Fitting a nanobody to a nuclear receptor ligand-binding domain

The surface covered here is a patch of helices and loops that mixes acidic side chains with greasy ones. It belongs to an NR LBD domain-containing protein from an arthropod, the type of domain that in nuclear receptors typically binds small ligands. The binder is a nanobody, a single antibody domain that reaches its target mostly through three loops, CDR1 to CDR3. Numbering is sequential along each chain.

Target sequence: MKLLQHSWSDKLVLDHLHHRIHNGLPDETQLNNGQVFNLLSLGLLGVPQLADYFNELQNKLQDLKFDMGDYVCMKFLILLNPDVRGIVNRKTVSDGHDNVQAAMLDYTLTCYPSVTEKFRRLVIILPEIHAMAARGEEHLYTKHVAGSAPTQTLLMEMLHAKRKV
Starting nanobody sequence: EVQLAESGGGLVEPGGSLRLSCAASGRIDSRSLMGWGRQAPGKQRELVATIFPGPFTWYVDSVKGRFTISRDNAKNTVYLQMNSLKPEDTAVYYCNALVVSGYGVATDSWGQGTQVTVSS

Modelled complex:
């Protein structure tokens, strides 16, 4: 629970990037009030600079031949954050993070030897994902306070818990 | 913040050897990736070698078998042993540290460089 509370928006950004790259179409659903709902609507609503930045990240991942194996590894790197305050098993989380790094290195070297430095170039995208996620969280919180966003009880509970930590 | 100081560059004859050192100021945790890049005149910087957490290393094909990267965590120092040097290895060599924080934030730090010249 604590790990997900700290990383949910980063995970959502990565999930949406993966979806866009491998499906080619945004997942959009129109709400009863006429608002368009998709993964971007949960945290990245209507900020033009974020839309451009998202497309830039998508292009970077496509150039690196980002695939399902990369996605799974990066998702676990995001989730296994040993610096989260209050975790009981910090060494286990840290060891898990190190093991995922090693597995991802082995995977990228084995399956993509022609993509120069694929592991490193993917890992340096993680802080860009985090920056986008942080901006999306700020935007979602602003819309919640103003009463403009649809109520997402679980997401709002996680957002409030993260901001108090 | 990580600051990087390279040393060990110089002039060497073809076939000779040099050992580059990179001292890091600050603490480098087990998730940090360390490496070396080089930039020849008029060319873009290229990555040469990377040392990863665990037993893994990576080398660009042009130096594989000739260069060896190693790390001494007690000294916060990364080394590049460069053997069988060729004129095409002439470049400014830069140390690099990629520090991944637990919040998905990484810093990508480069040193100021050390000149390696291979000529007869």
């Amino acid at each position: 629970m604590k790990l997900l509370q700290h990383s949910w928006s980063d995970k959502l950004v990565l999930d949406h990037l993966h979806h866009r790259i491998h499906n080619g179409l945004p997942d959009e659903t129109q709400l009863n009030n006429g608002q368009v709902f998709n993964l971007l609507s949960l945290g990245l609503l209507g900020v033009p600079q974020l839309a451009d930045y998202f497309n830039e990240l998508q292009n970077k991942l496509q150039d690196l031949k980002f695939d399902m194996g990369d996605y799974v590894c990066m998702k676990f790197l995001i989730l296994l954050n040993p610096d989260v305050r209050g975790i009981v098993n910090r060494k286990t989380v840290s060891d898990g993070h190190d093991n995922v790094q090693a597995a991802m290195l082995d995977y990228t070297l084995t399956c993509y030897p022609s993509v120069t430095e694929k592991f490193r170039r993917l890992v340096i995208i993680l802080p860009e994902i985090h920056a986008m996620a942080a901006r999306g969280e700020e935007h979602l919180y602003t819309k919640h306070v103003a009463g403009s966003a649809p109520t997402q009880t679980l997401l709002m509970e996680m957002l409030h818990a993260k901001r108090k930590v | 913040e990580v600051q990087l100081a390279e040393s060990g560059g110089g002039l060497v004859e073809p076939g000779g050897s040099l050992r580059l050192s990179c001292a890091a100021s600050g603490r480098i945790d087990s998730r940090s990736l360390m490496g070396w890049g080089r930039q020849a005149p008029g060319k873009q910087r290229e990555l040469v070698a990377t040392i990863f957490p665990g037993p893994f290393t990576w080398y660009v094909d042009s130096v594989k078998g000739r260069f060896t990267i190693s790390r001494d965590n007690a000294k916060n120092t990364v080394y590049l042993q460069m053997n069988s040097l060729k004129p095409e290895d002439t470049a400014v060599y830069y140390c690099n540290a990629l520090v991944v924080s637990g919040y998905g934030v990484a810093t990508d730090s480069w040193g100021q460089g050390t000149q390696v010249t291979v000529s007869s």

On the target, Asp83, Asp95, Asp98 and Asp106 supply negative charge, Arg120 supplies positive charge, and Leu105, Leu109, Phe119 and Val123 offer nonpolar surface. In the starting model, the binder's Arg31 and Asp108 form salt bridges with the target's Asp83 and Arg120, while its Leu33, Phe52, Phe56, Trp58, Leu98 and Val100 provide nonpolar contacts. All structures and binding changes here are predictions, not measurements. Each mutant is compared with the parent sequence, meaning the best design so far.

Problem: What happens with R31G+G102A? In CDR1, Arg31 lies against the target's Pro82 and forms a salt bridge with Asp83. In CDR3, the backbone of Gly102 hydrogen-bonds to Asn81.

Solution: Computed binding goes down, so the parent sequence stays. The mutant's contacts can't be placed reliably. Glycine has no side chain with which to keep the salt bridge to Asp83, which probably contributes, though the two substitutions aren't separated.

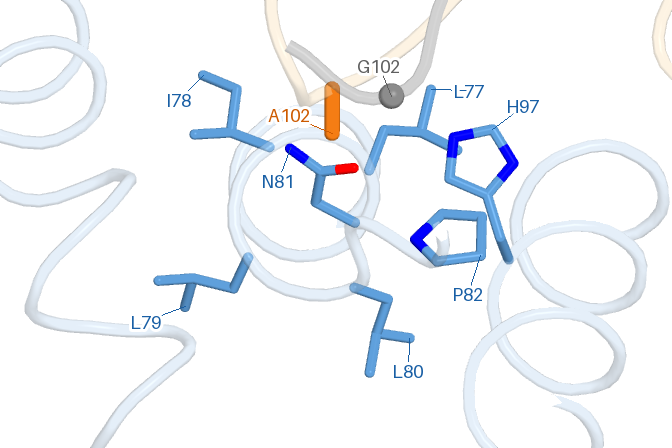
Close-up of G102A, laid onto the parent's pose, near the target's Asn81, Pro82 and His97; the old side chain is gray, the new one orange and the target's residues blue. These views use one predicted model apiece and draw its polar contacts as dashes; the description keeps to bonds found in a majority of the models.

Problem: What does L98N+G104H do? Both positions are in CDR3. Leu98 rests against the target's Arg120, and Gly104 only grazes Leu126, Pro127 and His130.

Solution: The mutant is inferior by the computed score, and the parent sequence is kept. No dependable new contacts are available. Asparagine is more polar than leucine and may suit a packing position less well, but the histidine could matter too.

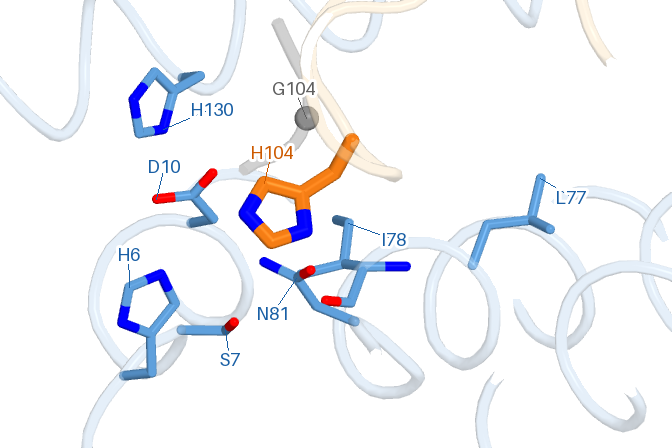
Close-up of G104H beside the target's His6, Asp10, Asn81 and His130.

Problem: Suppose position 98 stays nonpolar, in S30E+L98I. Ser30, in CDR1, has no steady contact with the target, while Leu98 again sits against Arg120.

Solution: Predicted binding falls, and the parent sequence is unchanged. The model does not settle on a trustworthy interface. One possibility is that glutamate adds negative charge facing a largely acidic surface; whether isoleucine also does harm is unresolved.

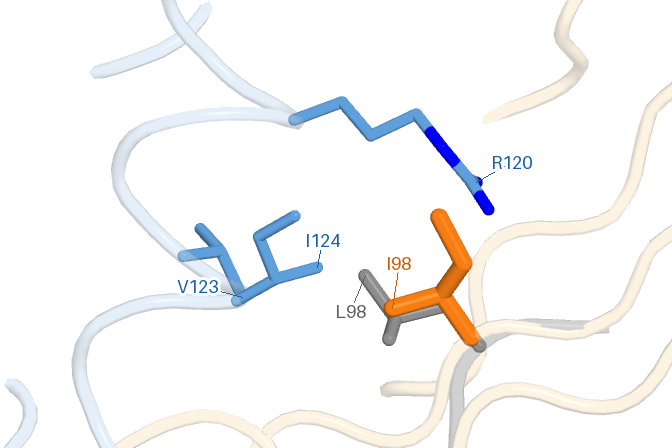
Close-up of L98I, laid onto the parent's pose, with the target's Arg120, Val123 and Ile124.

Problem: How does the triple mutant L98N+S101R+A106L fare? All three substitutions are in CDR3. Leu98 contacts the target's Arg120, Ser101 lightly meets Asp83, and Ala106 lies against Pro127.

Solution: By the score, this mutant is inferior to the parent sequence, which remains in place. Its contacts are too uncertain to read. Arginine could in principle attract Asp83, yet any such benefit doesn't rescue the set. The loss of nonpolar surface at position 98 is a plausible part of the cause.

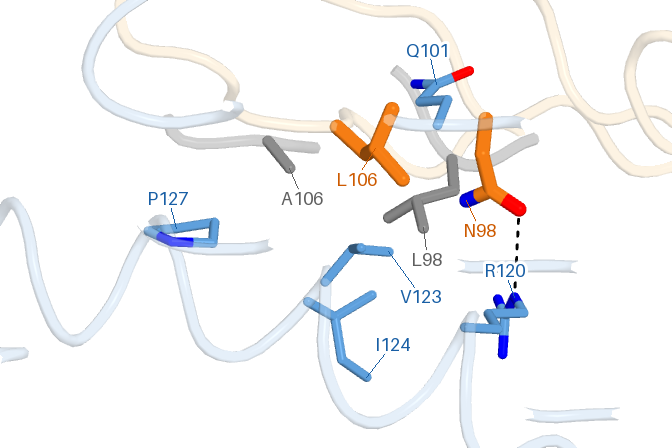
Close-up of L98N and A106L near the target's Gln101, Arg120, Val123, Ile124 and Pro127.

Problem: What follows from L33A+S101R+D108P? Leu33, in CDR1, packs against the target's Phe119. In CDR3, Ser101 brushes Asp83, and Asp108 forms a salt bridge with Arg120.

Solution: Computed binding goes down once more, and the parent sequence is retained. The new interface isn't resolved with confidence. Proline carries no charge, so it can't replace aspartate's salt bridge to Arg120; that is a likely cost, although alanine also offers less surface than leucine.

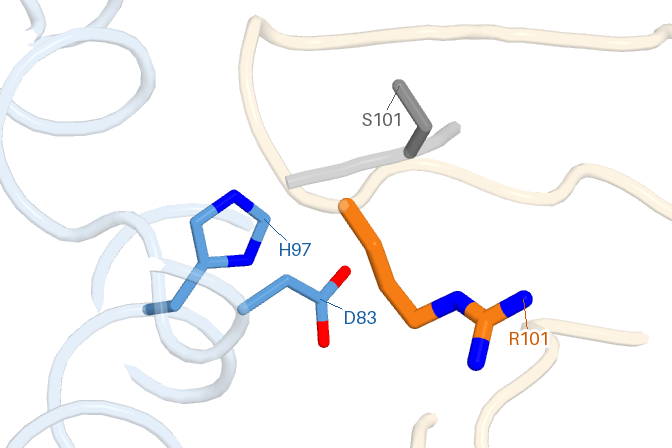
Close-up of S101R with the target's Asp83 and His97.

Problem: What does L33N+G54R change? Leu33 still covers the target's Phe119. Gly54, in CDR2, makes no steady contact.

Solution: Computed binding goes up, and this mutant becomes the parent sequence. Asn33 hydrogen-bonds to the target's Gln101. Arg54 lies along Asp95 and Asp98, forms a salt bridge with Asp95 and hydrogen-bonds to Asn99. Placing positive charge beside two aspartates probably helps, though the pair was tested together.

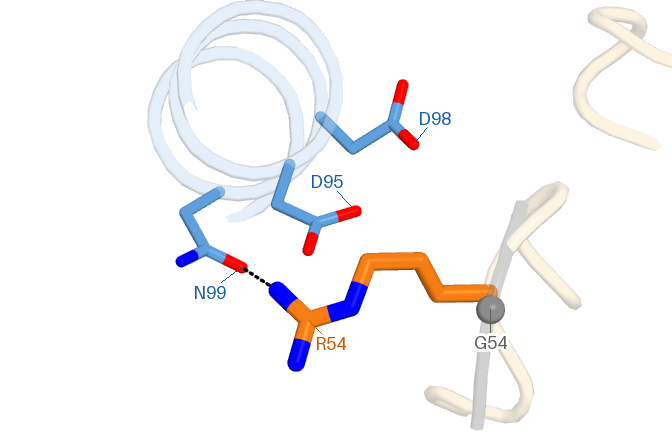
Close-up of G54R at the target's Asp95, Asp98 and Asn99, with the old binder laid onto the new pose.

Problem: Is leucine a fair replacement at two sites, in F56L+S101L? Phe56, in CDR2, packs against the target's Ala102, and Ser101, in CDR3, now only skims His97.

Solution: Predicted binding is essentially level, so the parent sequence carries on. Leu56 keeps Ala102, and Leu101 still just skims His97. Elsewhere, the binder's Arg45 gains a salt bridge with Glu117, while the backbone of Gly102 loses its hydrogen bonds to Asn81 and Asp83. These gains and losses may roughly cancel.

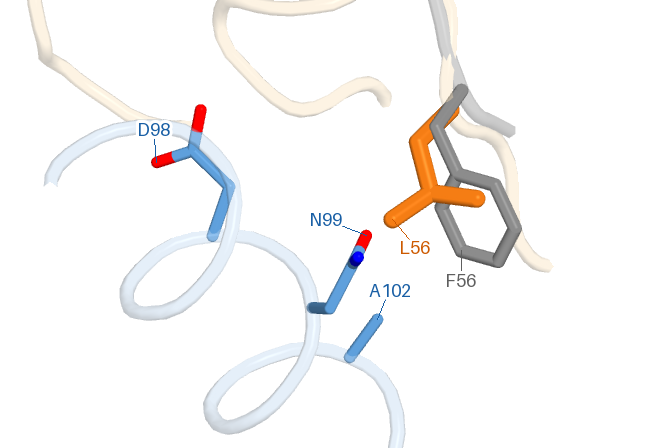
Close-up of F56L with the target's Asp98, Asn99 and Ala102.

Problem: What is the effect of F52V+S101N+G102D? Phe52, in CDR2, packs against the target's Gln101, Ala102 and Leu105. Ser101 skims His97, and the backbone of Gly102 hydrogen-bonds to Asn81 and Asp83.

Solution: The mutant is far inferior by the computed score, and the parent sequence stands. No reliable contacts can be assigned to it. An aspartate at position 102 would put negative charge near the target's Asp83, a probable source of repulsion. Valine's smaller surface at position 52 may add to the loss.

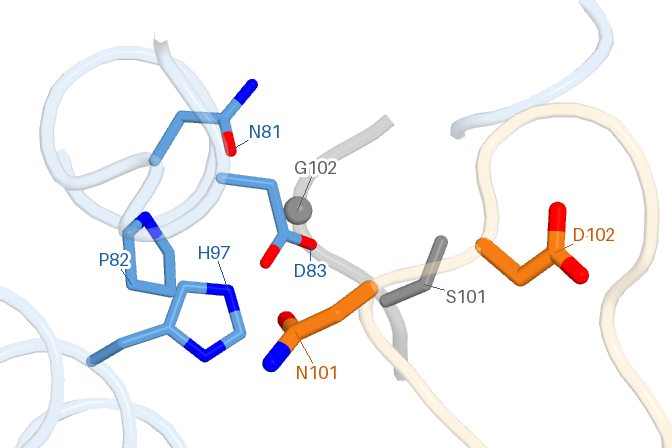
Close-up of S101N and G102D, laid onto the parent's pose, near the target's Asn81, Pro82, Asp83 and His97.

Problem: What if charge is reversed at one site and removed at another, in R54D+F56S+D108G? Arg54 engages the target's Asp95, Asp98 and Asn99, Phe56 packs against Ala102, and Asp108 pairs with Arg120.

Solution: Computed binding goes down sharply, leaving the parent sequence as it was. The interface model is not dependable. Aspartate facing Asp95 and Asp98 sets like charges together, which likely hurts, but the other two substitutions also remove contacts and the shares can't be divided.

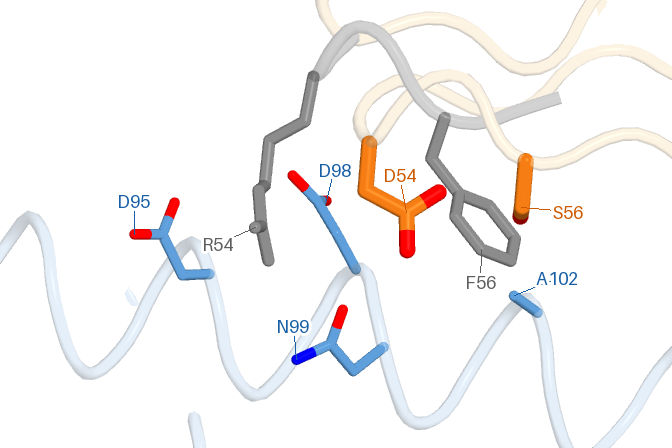
Close-up of R54D and F56S with the target's Asp95, Asp98, Asn99 and Ala102.

Problem: How much do two nonpolar side chains matter, as tested by F56A+V100A? Phe56 packs against the target's Ala102. Val100, in CDR3, packs against His97, Gln101 and Val123.

Solution: The mutant is inferior by the score in this prediction, and the parent sequence is kept. Ala56 has no steady contact, and Ala100 retains only a light touch on Val123. Hydrogen bonds from Gln44 to Thr116 and from the Gly102 backbone to Asn81 also disappear, as does Tyr103's packing on Asp83. Alanine is probably too small to fill either place.

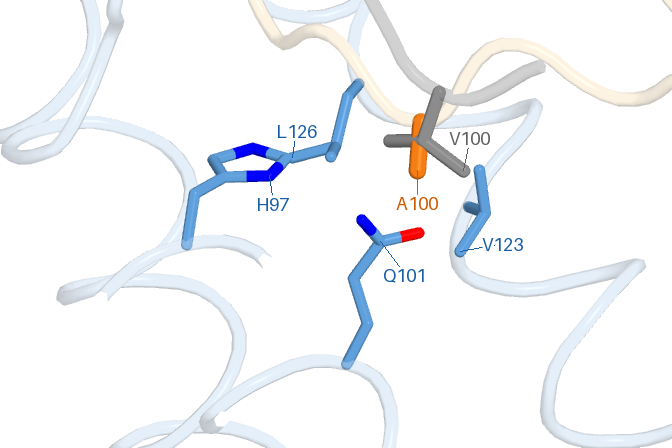
Close-up of V100A beside the target's His97, Gln101, Val123 and Leu126.

Problem: What does P53A+V100S do? Pro53, in CDR2, rests on the target's Asp98, while Val100 makes the same three contacts as before.

Solution: Predicted binding drops by a large margin, so the parent sequence does not change. The new contacts remain unclear. Serine is smaller and more polar than valine, a poor match for Val123 in particular, though P53A may share the blame.

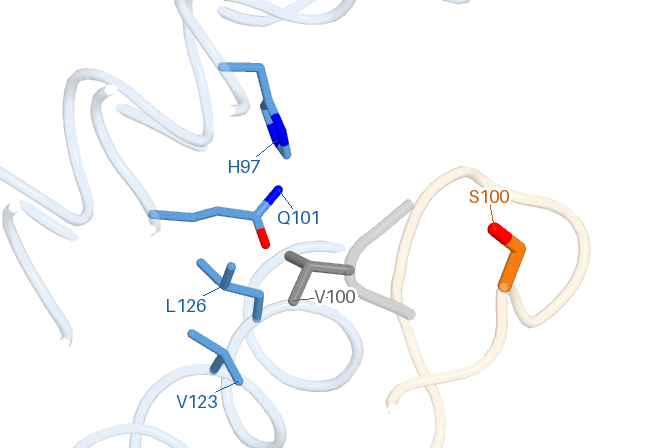
Close-up of V100S, laid onto the parent's pose, near the target's His97, Gln101, Val123 and Leu126.

Problem: What comes of W58Y+Y103R? Trp58, in CDR2, packs against the target's Leu105 and Leu109. Tyr103, in CDR3, lies on Asp83 and its side chain hydrogen-bonds to that residue's backbone.

Solution: Computed binding goes down, and the parent sequence remains. Tyr58 keeps both leucines. Arg103 instead lies on Asn81 and comes close to the target's Lys162, while Gly102's backbone hydrogen bond to Asp83 is lost. Like charges at Arg103 and Lys162 offer a reasonable explanation.

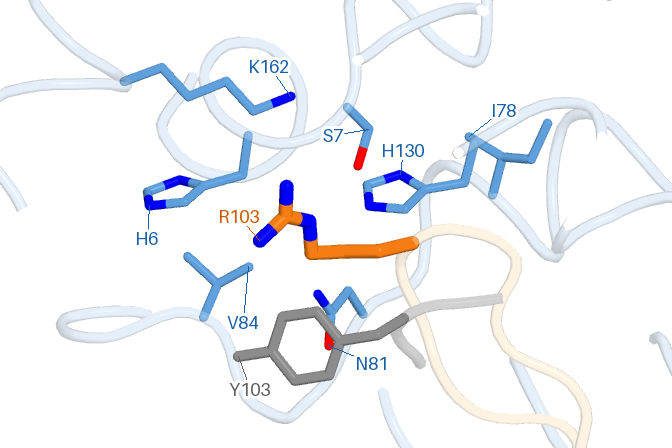
Close-up of Y103R with the target's Asn81, Val84, His130 and Lys162.

Problem: Can acidic side chains serve in W58D+D108E? Trp58 packs against the target's Leu105 and Leu109, and Asp108 forms its salt bridge with Arg120.

Solution: By the computed score this mutant is far inferior, and the parent sequence is retained. Its pose gives no trustworthy contacts. A charged aspartate is a poor substitute for tryptophan against two leucines, which probably weighs heavily. Glutamate keeps the negative charge at position 108, but its own effect is hidden.

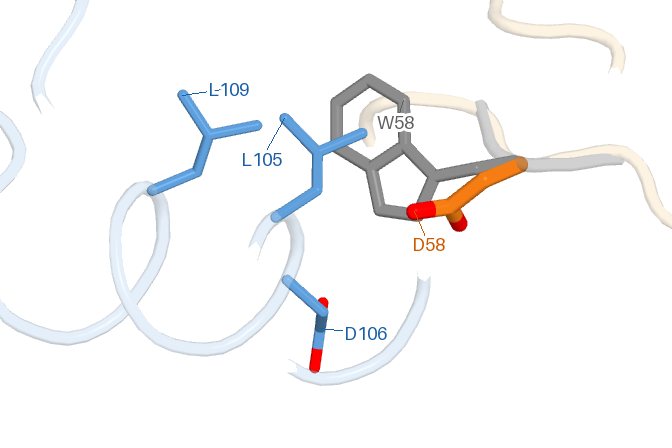
Close-up of W58D, laid onto the parent's pose, at the target's Leu105, Asp106 and Leu109.

Problem: What does N33Q+G104D bring? Asn33 hydrogen-bonds to the target's Gln101, and Gly104 lightly meets Leu126 and Pro127.

Solution: Predicted binding falls, and the parent sequence holds. Gln33 still hydrogen-bonds to Gln101, and Ser101 gains a hydrogen bond to Asp83. However, Asp104 sits near Asp83, the Gly102 backbone loses its hydrogen bonds to Asn81 and Asp83, and Tyr103 no longer packs on Asp83. Repulsion between the two aspartates is the likeliest reason.

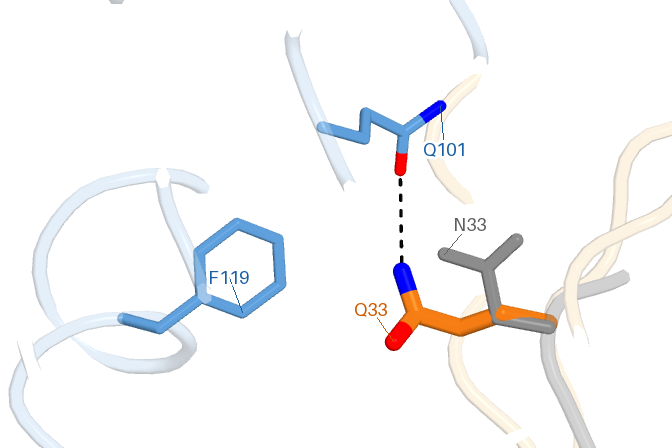
Close-up of N33Q with the target's Gln101 and Phe119.

Problem: What if both CDR3 glycines gain side chains, in G102V+G104R? The backbone of Gly102 hydrogen-bonds to the target's Asn81 and Asp83, and Gly104 has only slight contact with Leu126 and Pro127.

Solution: The mutant is superior by the score, as computed, and becomes the parent sequence. Val102 packs against Ile78 and His130 in place of the backbone hydrogen bonds. Arg104 lightly meets Asp83 and Pro127, Arg31 now touches Pro82, and Tyr103 reaches Val84. Valine's added nonpolar surface and arginine's positive charge near Asp83 both plausibly help, in unknown proportion.

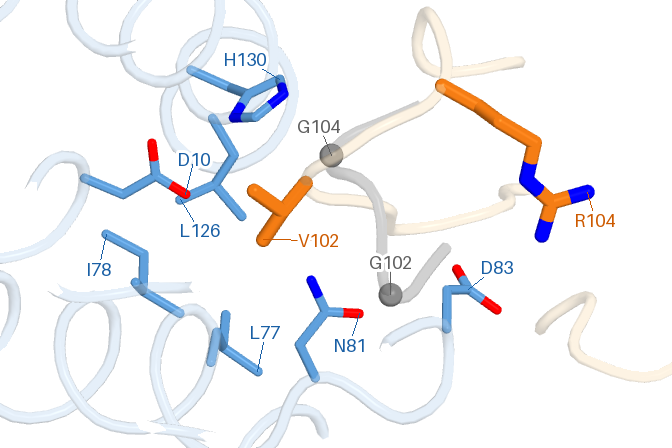
Close-up of G102V and G104R near the target's Ile78, Asn81, Asp83 and His130, with the old binder laid onto the new pose.

Problem: How does W58Y+V99L+V105P turn out? Trp58 packs against the target's Leu105, Asp106 and Leu109. In CDR3, Val99 has no steady contact and Val105 barely reaches Pro127.

Solution: Computed binding goes up, and the parent sequence now includes all three substitutions. Tyr58 keeps the packing and adds a hydrogen bond to Asp106. Leu99 still has no steady contact, Pro105 is as marginal as Val105 was, and Tyr103 gains a hydrogen bond to the backbone of His6. Tyrosine's mix of aromatic ring and polar group may explain part of the gain.

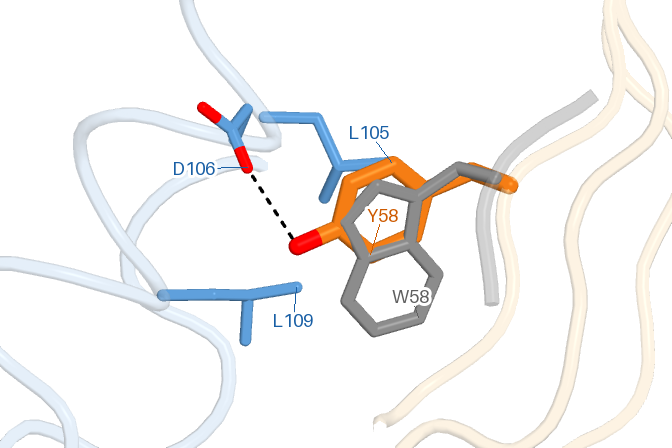
Close-up of W58Y with the target's Leu105, Asp106 and Leu109.

Problem: Do branched side chains alter F56I+A106V? Phe56 now packs against the target's Asn99, and Ala106 against Ile124.

Solution: There is next to no change in predicted binding, and the parent sequence is kept. Ile56 touches Asp98 as well as Asn99, and Val106 adds Pro127 to Ile124. Meanwhile, Arg31 loses Pro82 and Leu98 loses Phe119. The gains may simply offset the losses.

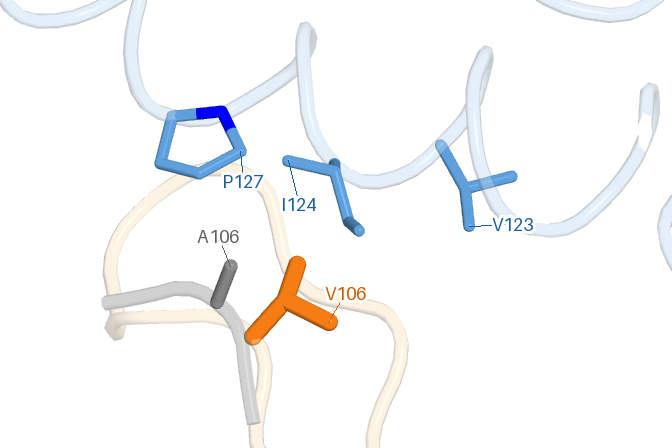
Close-up of A106V with the target's Val123, Ile124 and Pro127.

Problem: What does S32F+F56I do? Ser32, in CDR1, has no steady contact with the target, and Phe56 packs against Asn99.

Solution: The mutant is superior by the computed score and becomes the parent sequence. Phe32 still has no steady contact, while Ile56 meets Asp98 and Asn99. Salt bridges from Arg45 to Glu117 and from Arg104 to Asp83 are lost. The listed contacts don't explain the improvement, nor show which substitution is responsible.

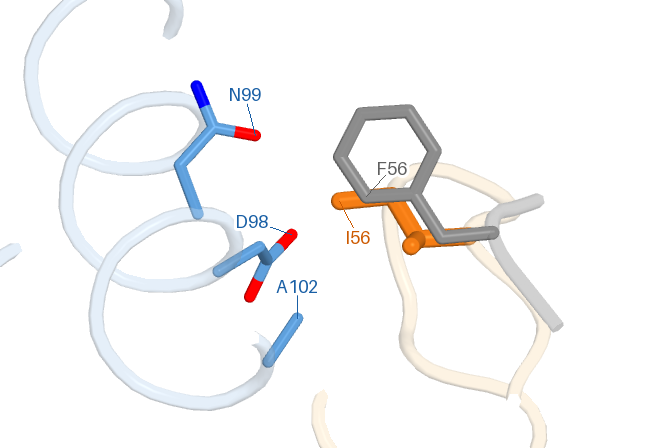
Close-up of F56I with the target's Asp98, Asn99 and Ala102.

This last mutant is the best design overall, with computed binding far above that of the starting nanobody. It carries S32F+L33N+G54R+F56I+W58Y+V99L+G102V+G104R+V105P.

Final nanobody sequence: EVQLAESGGGLVEPGGSLRLSCAASGRIDSRFNMGWGRQAPGKQRELVATIFPRPITYYVDSVKGRFTISRDNAKNTVYLQMNSLKPEDTAVYYCNALLVSVYRPATDSWGQGTQVTVSS

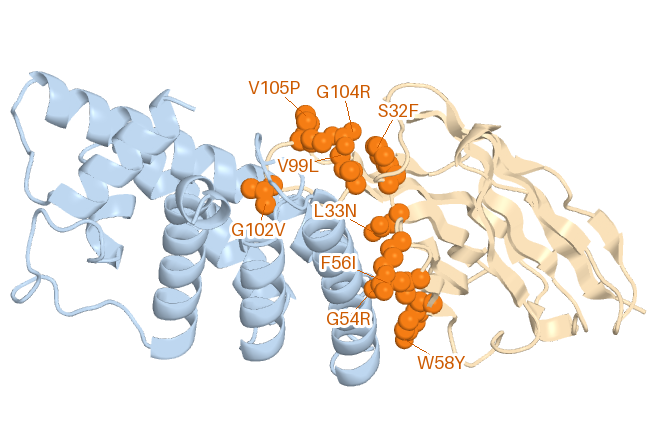
The whole final complex, with the target pale blue, the binder pale orange and the side chains that differ from the start shown as orange spheres.

What does this target want from a binder? The predictions favor positive charge toward its aspartates: arginine at binder position 54 meets Asp95 and Asp98, and arginine at 104 suits the area near Asp83. Acidic substitutions at 54, 102 and 104 all occur in losing mutants. Positive charge isn't welcome everywhere, since Y103R, near Lys162, also appears in one.

Nonpolar side chains are favored at 52, 98 and 100, where every replacement tried belongs to a weaker mutant. Position 58 favors an aromatic residue; tyrosine can add a hydrogen bond to Asp106, although W58Y appears in both a losing and a winning set. Position 56 tolerates leucine or isoleucine, while alanine and serine there accompany losses. Valine at 102 comes with a gain, but alongside G104R.

The predictions also favor keeping Asp108 opposite Arg120, and a small polar residue at 33 that can hydrogen-bond to Gln101. Most substitutions were tested in company, so these preferences are best read as leads for single-substitution tests, not as settled rules.